The starting design is a 66-residue helical minibinder set against a PEP-CTERM protein-sorting domain-containing protein from Massilia.

Target: MNVRMYLAAAVAALACCPMTGAQAQDLTGSTVKLAAYCCTMPTEEDRATALLTAVVGPGVEFPEGSLVSRIPGLDPVPVTIDVGASTIDIDYASGGVTAPGGFNGFVFSFTGAPAIAGVSVDPSSTYTPVVSFEGNSIFVNEAGLTLTADSRALINVTPVPEPEIYAMMLGGLGLVSALASRRRHK

Starting design: QSAEEKLEELFEEMERLVDENFSEEEFERLLEEVVEAMKKGGFPFDPDPYERLYKAYFRYLRKKKQ

A model of the two together, with the target as the first chain:
Amino acid sequence: MNVRMYLAAAVAALACCPMTGAQAQDLTGSTVKLAAYCCTMPTEEDRATALLTAVVGPGVEFPEGSLVSRIPGLDPVPVTIDVGASTIDIDYASGGVTAPGGFNGFVFSFTGAPAIAGVSVDPSSTYTPVVSFEGNSIFVNEAGLTLTADSRALINVTPVPEPEIYAMMLGGLGLVSALASRRRHK
Amino acid sequence: QSAEEKLEELFEEMERLVDENFSEEEFERLLEEVVEAMKKGGFPFDPDPYERLYKAYFRYLRKKKQ
């Protein structure tokens, strides 16, 4: 009697406790901040453009002309950037030769998105930036590259799966409880 | 005088204004000339014209705040 009630209460309590109900499963609906940085480190001292903010959705988050330089009169970075559910699509309208410095490129910082487990340049890309991530930020380093109006990079973003440890622990507790109840009835 | 040589002269003077004879008005005037020279050149002729421009501008902003 008491073992059966404990088992039902434990299962009901676990089912009623949404541990990660507010976590996003991909980038959709998250807030993304974007700026370009030149030319040593991706830090505020080297921020080359306005710091833009958008919500990731079906439209283009950073259309051509939006990434305005901090230097008066200089043209915007000639790029259209579309952030999808698991991708960042960087499409140049024109180009040039970028300096071979420590960092010359973009930083994308996400809020309200899952943690990042990996980034890679999709093989469909026409050029290959050096990509990395740290925390909720993705770094796209284009230093030393020759870019043109045909330059496109598609960056695949892999989220961290929900903690399998919690799923295995909850599943394991449920299984052990069920087995203990069955043995007791014998 | 090649476009590259003209741009180099403009950069040297702009950098000198930050380092030696700081003048807000003269720097901003020369900045306009550099930006226009870069636009006329289209793609950069040297590896780092934009890097050099941003470095000079960031140094100018720091000096301006002093």

The binder's second helix lays Leu31, Val35 and Lys39 along the target loop from Ile71 to Asp75. Its third helix meets that loop through Tyr50, Leu53, Tyr54 and Tyr57, while Asp48, Glu51 and Phe58 reach neighbouring loops. All structures and effects described here are model predictions, untested by experiment.

The first mutant is Val35→Thr + Glu51→Met + Tyr54→Met. On the target, Val35 touches Gly73 and Leu74, Glu51 touches Cys39, and Tyr54 lies against Cys38, Ala48, Ile71 and Leu74, hydrogen-bonding to Ser69 and the Ala48 backbone. Predicted affinity falls sharply. Thr35 and Met51 preserve their contacts, but Met54 retains only Ala48 and Ile71, so losing the ring and its hydroxyl is the likeliest cause.

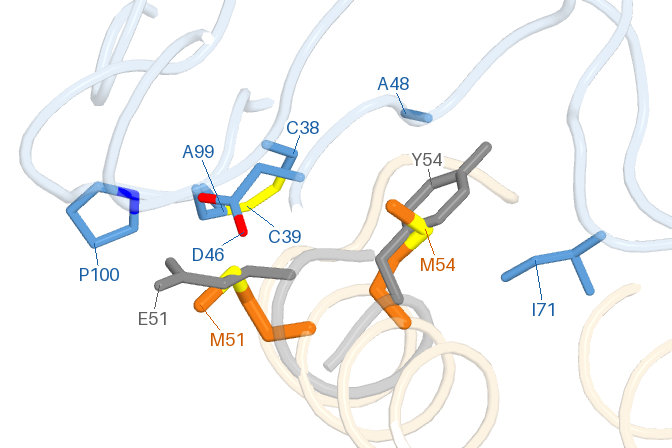
Tyr54→Met and Glu51→Met near target Cys39, Ala48 and Ile71, with old side chains gray, new ones orange and target residues blue. Here and below, any dashes link polar atoms that lie close in one sampled model; the discussion ignores those that don't recur across predictions.

Met14→Leu + Phe45→His + Ala56→Val changes residues with no lasting target contact. This mutant is superior by the score and becomes the working design. The new side chains also stay off the target, so contacts do not explain the gain.

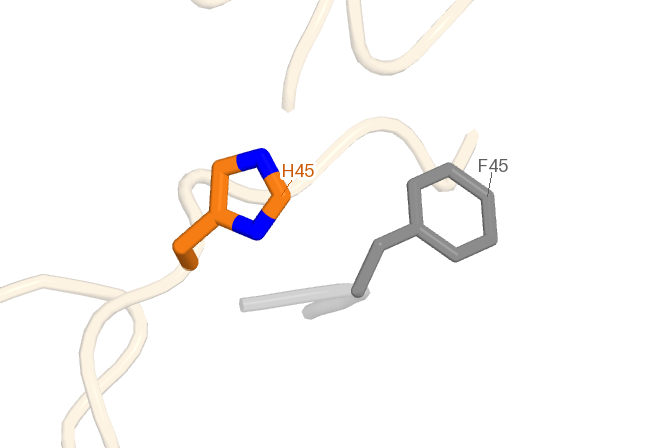
Phe45→His, with the old binder superimposed on the new pose and no target residue in range.

Val35→Ala + Phe58→Leu shrinks the valine beside target Gly73 and Leu74 and removes a ring lying against target Asp46 and Arg47. Predicted affinity falls steeply. Ala35 loses Leu74, Leu58 only grazes the target, and binder Lys39 loses its hydrogen bond to the Gly73 backbone, suggesting a looser hold on that loop.

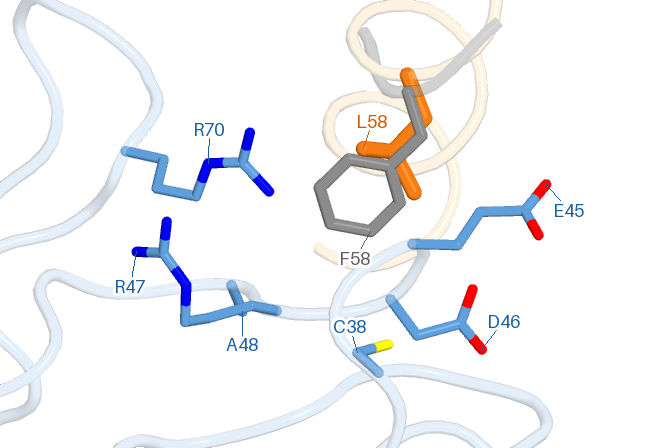
Phe58→Leu beside target Asp46 and Arg47.

In Pro49→Ala + Leu53→Trp + Tyr54→Arg, the proline has no stable contact, while the other two share target Ile71 and Leu74. The result is far inferior by the score, and the model cannot place it reliably. Added bulk and charge may both suit this hydrophobic patch poorly.

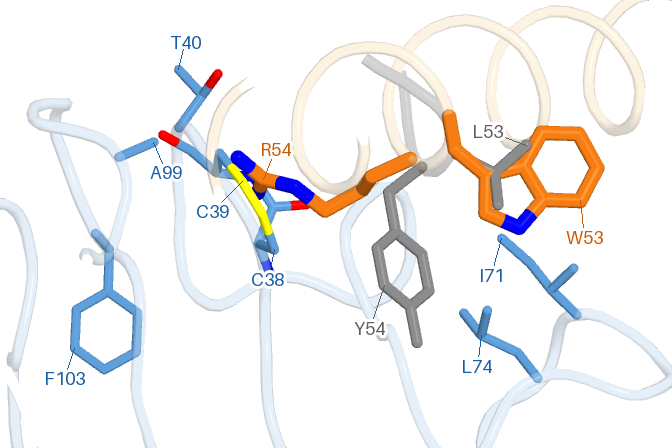
Tyr54→Arg and Leu53→Trp, overlaid on the earlier pose near target Ile71 and Leu74.

Pro47→Val + Phe58→Ser replaces a proline that brushes target Val97 and the ring against target Asp46 and Arg47. Predicted affinity holds level, and the working design stays. Val47 makes no lasting contact, but Ser58 hydrogen-bonds to target Asp46 and the Glu45 backbone, perhaps compensating for the ring on this polar surface.

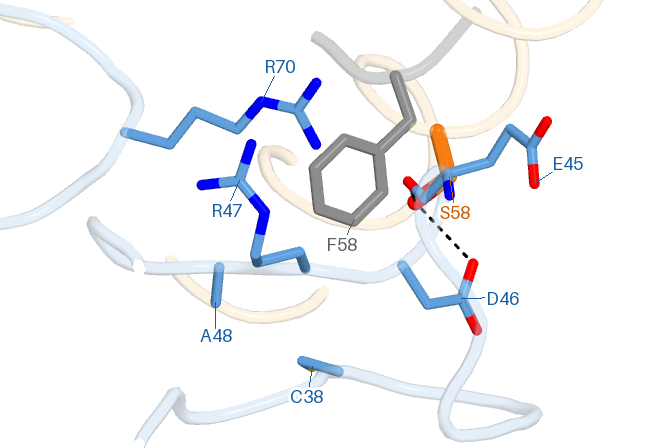
Phe58→Ser beside target Glu45 and Asp46.

Next comes Glu51→Arg + Leu53→Phe + Tyr54→Trp. Glu51 now touches target Cys39 and Ala99, and the other two cover target Ile71 and Leu74. Predicted affinity falls a long way, with no dependable binding arrangement. Enlarging all three side chains may overcrowd the interface.

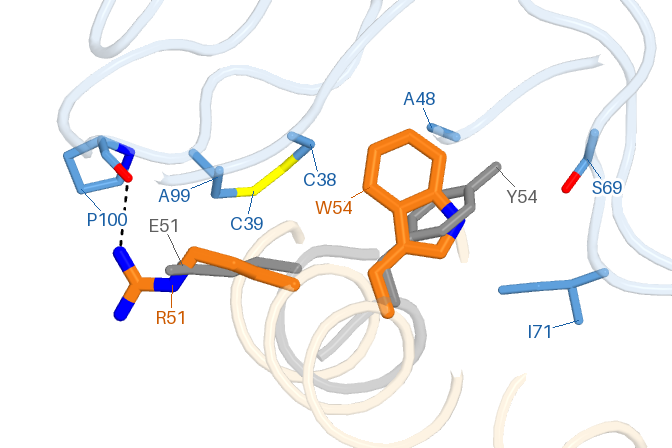
Tyr54→Trp and Glu51→Arg near target Cys39, Ser69 and Ile71.

Tyr50→Ala + Leu53→Phe alters two residues that meet target Leu74, the leucine also meeting Ile71. By the score it is much inferior, and its placement is uncertain. Either the missing tyrosine or the extra bulk at 53 could be responsible.

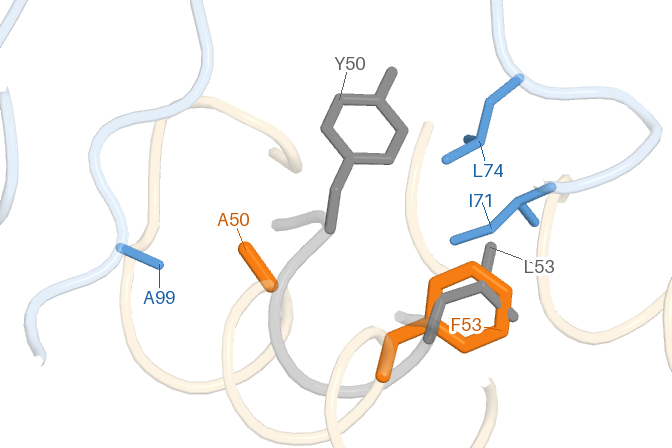
Leu53→Phe and Tyr50→Ala near target Ile71 and Leu74.

Val35→Ala + Glu51→Val revisits the contacts with target Gly73 and Leu74, and with Cys39 and Ala99, respectively. Predicted affinity falls. Val51 keeps only Ala99, and both Ala35 and binder Tyr54 lose Leu74. Poorer burial of that leucine is a plausible cost.

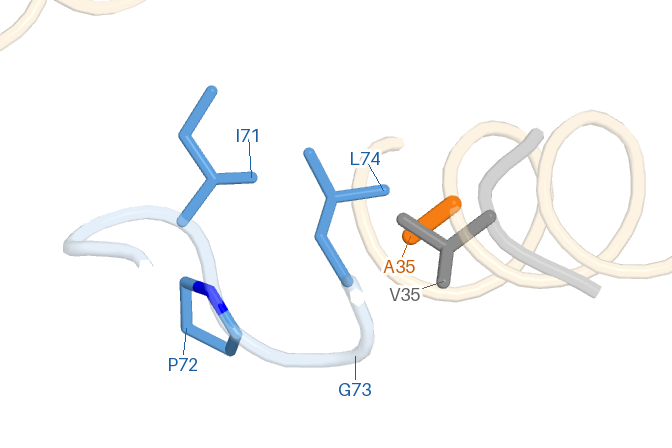
Val35→Ala beside target Gly73 and Leu74.

Asp48→Trp + Tyr50→Ile + Tyr57→Leu replaces an aspartate hydrogen-bonded to the target's Ala99 backbone, a ring on target Leu74, and another on target Ile71 and Pro72. The mutant proves far inferior by the score. No trustworthy pose emerges, and the loss cannot be assigned to one replacement.

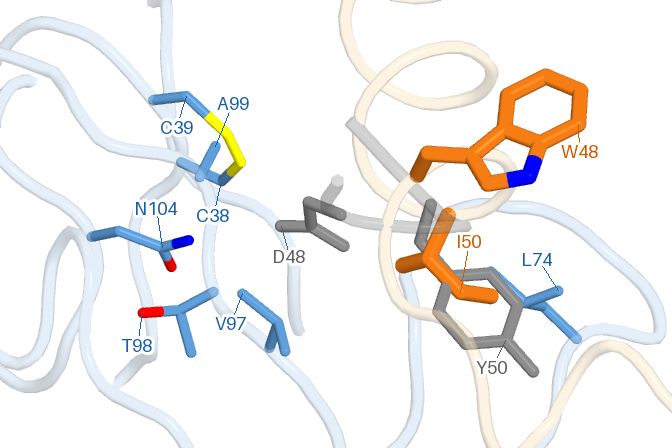
Asp48→Trp and Tyr50→Ile, overlaid on the earlier pose near target Leu74 and Ala99.

Asp48→Gly + Leu53→Ser + Phe58→Leu trims the side chains facing, in turn, target Ala99, Ile71 with Leu74, and Asp46 with Arg47. Predicted affinity is essentially unchanged, and nothing is carried forward. Gly48 loses contact, Ser53 skims Ile71 and Leu58 keeps Asp46. The binder shifts, bringing its Pro47 onto target Val97 and Ala99 and its Tyr57 onto target Arg70, which may offset the losses.

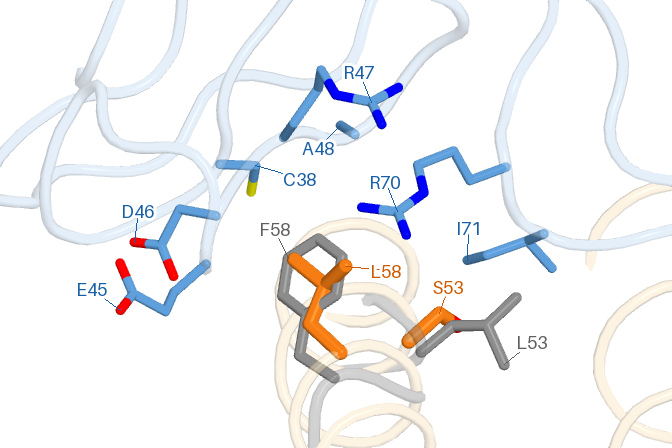
Phe58→Leu and Leu53→Ser near target Asp46 and Ile71.

With Leu31→Ile + Tyr57→Gln + Phe58→Tyr, two residues touching target Ile71 change, along with the ring on target Asp46 and Arg47. Predicted affinity falls heavily, and the model finds no convincing fit. Less hydrophobic cover for Ile71 is one possible reason.

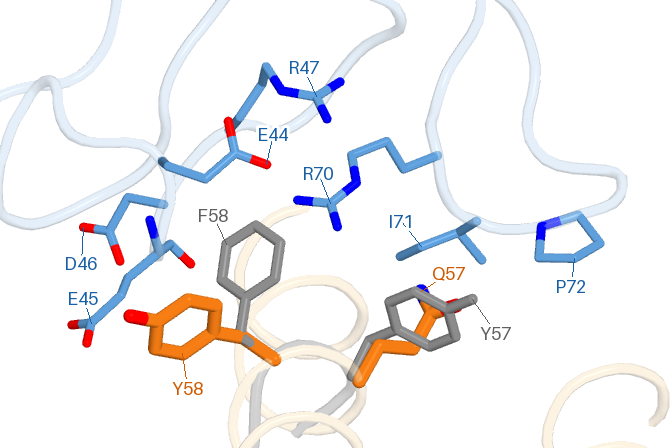
Phe58→Tyr and Tyr57→Gln, overlaid on the earlier pose near target Asp46, Ile71 and Pro72.

Tyr50→Ser + Glu51→Ile + Phe58→Glu changes the partners of target Leu74, of Cys39 and Ala99, and of Asp46 and Arg47. It comes out inferior by the score. Ile51 preserves its contacts, but Ser50 scarcely reaches Leu74, and Glu58 meets target Glu45 close to Asp46. Lost packing and repulsion between acids could both contribute.

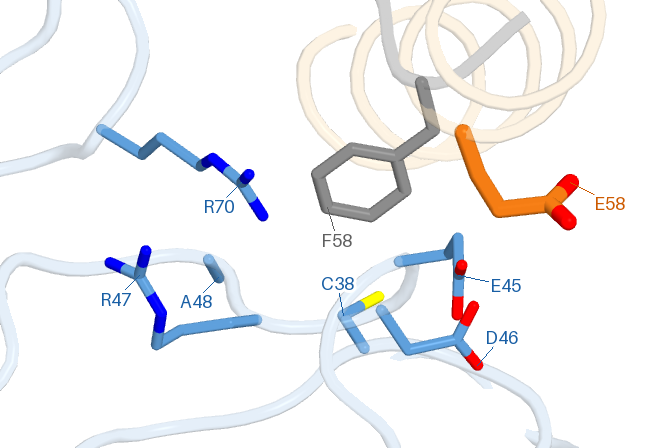
Phe58→Glu beside target Glu45 and Asp46.

Ser23→Asp + Tyr57→Phe pairs a loop residue away from the interface with the ring on target Ile71 and Pro72. Predicted affinity rises, making this the working design. Asp23 stays off the target, Phe57 rests against Arg70 and Ile71, and binder Pro47 gains target Val97 and Ala99 as binder Asp48 lets go. The ring may seat better without its hydroxyl, though neither replacement is tried alone.

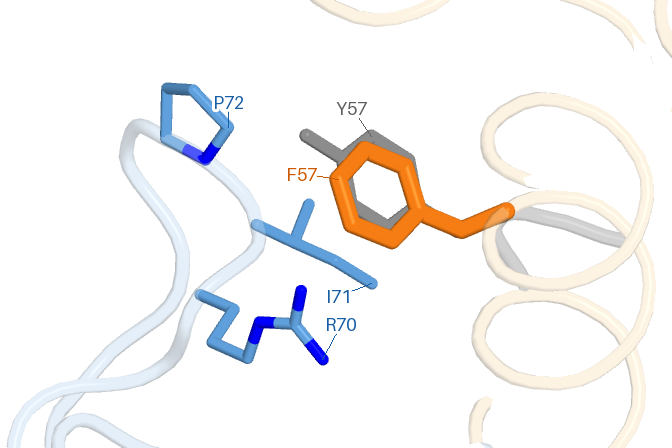
Tyr57→Phe beside target Arg70, Ile71 and Pro72.

Leu17→Ile + Glu32→Ala involves no residue in regular contact with the target. The mutant is comparable by the score and is not adopted. Both positions remain outside the interface, consistent with the lack of effect.

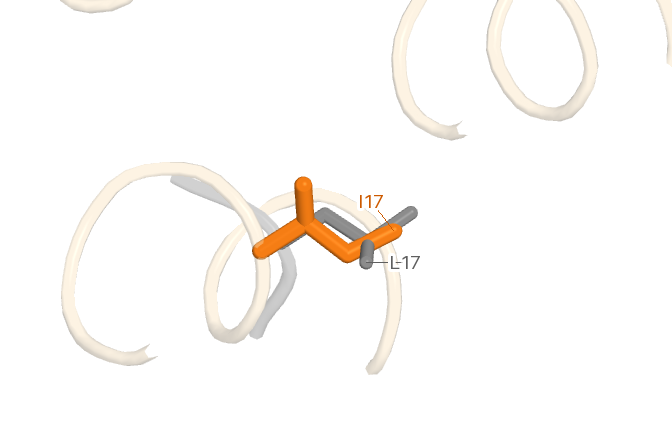
Leu17→Ile, with no target residue near enough to show.

Tyr54→Trp + Phe58→Tyr replaces the tyrosine hydrogen-bonded to target Ser69 and the ring on target Asp46 and Arg47. Predicted affinity falls. Trp54 spreads to target Cys38 and Arg70, and Tyr58 hydrogen-bonds to the Cys38 and Asp46 backbones. However, the Ser69 bond disappears, binder Leu53 loses Leu74 and binder Glu51 loses Ala99, suggesting that the larger ring displaces its neighbours.

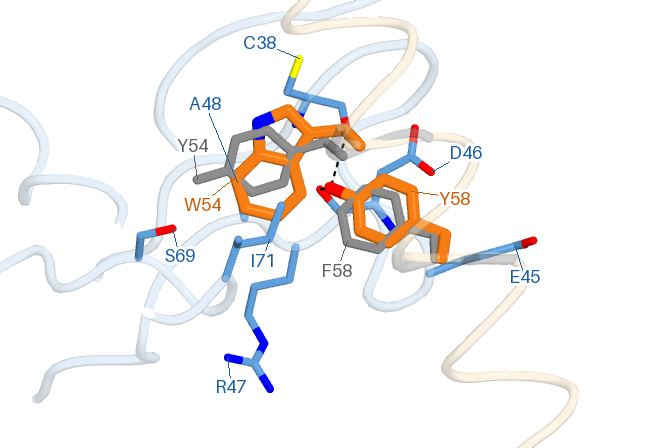
Tyr54→Trp and Phe58→Tyr near target Cys38, Asp46, Ser69 and Ile71.

Glu32→Ala + Asp48→Gly + Glu51→Ala removes three acids, of which only Glu51 now touches the target, at Cys39 and Ala99. Predicted affinity stays about the same, so the working design stands. Ala51 only brushes those residues, implying that this contact contributes little.

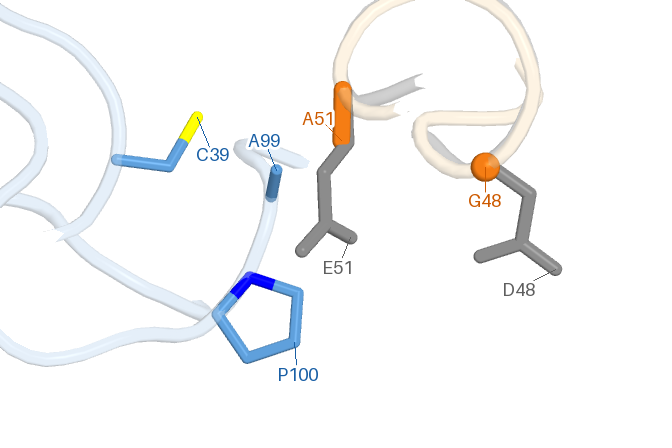
Glu51→Ala and Asp48→Gly near target Cys39, Ala99 and Pro100.

The best design overall carries Met14→Leu + Ser23→Asp + Phe45→His + Ala56→Val + Tyr57→Phe. It is far superior to the start by the score, with a confidently modelled interface.

Final design: QSAEEKLEELFEELERLVDENFDEEEFERLLEEVVEAMKKGGFPHDPDPYERLYKVFFRYLRKKKQ

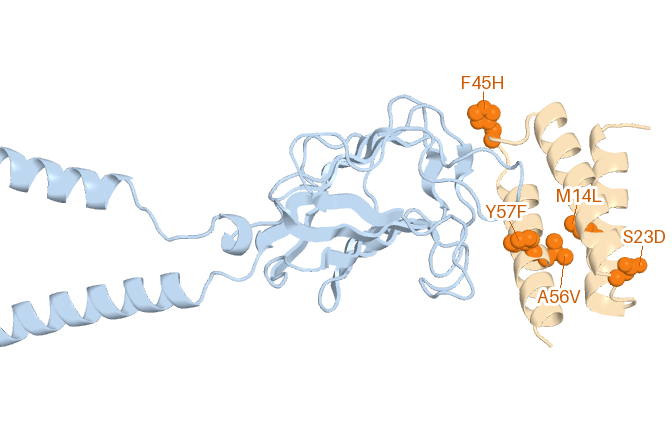
The final complex, with the target pale blue, the binder pale orange and side chains that differ from the start as orange spheres.

The predictions favor hydrophobic cover for the target's Ile71 and Leu74, supplied by binder Leu31, Val35, Leu53, Tyr54 and Phe57, with Lys39 hydrogen-bonding to the Gly73 backbone. Tyrosine suits position 54, combining a ring with a hydroxyl for target Ser69, and position 57 appears to prefer an aromatic ring. Every mutant replacing Val35, Tyr50 or Tyr54 does worse, although each carries other changes and Tyr50 is not among the final contacts.

The edges look more permissive: binder positions 48 and 51 accept small residues, and 58 accepts phenylalanine, leucine or serine in some combinations. The predictions argue against aromatic bulk at 53, a smaller or polar residue at 35, and an acid at 58 beside the target's Glu45 and Asp46.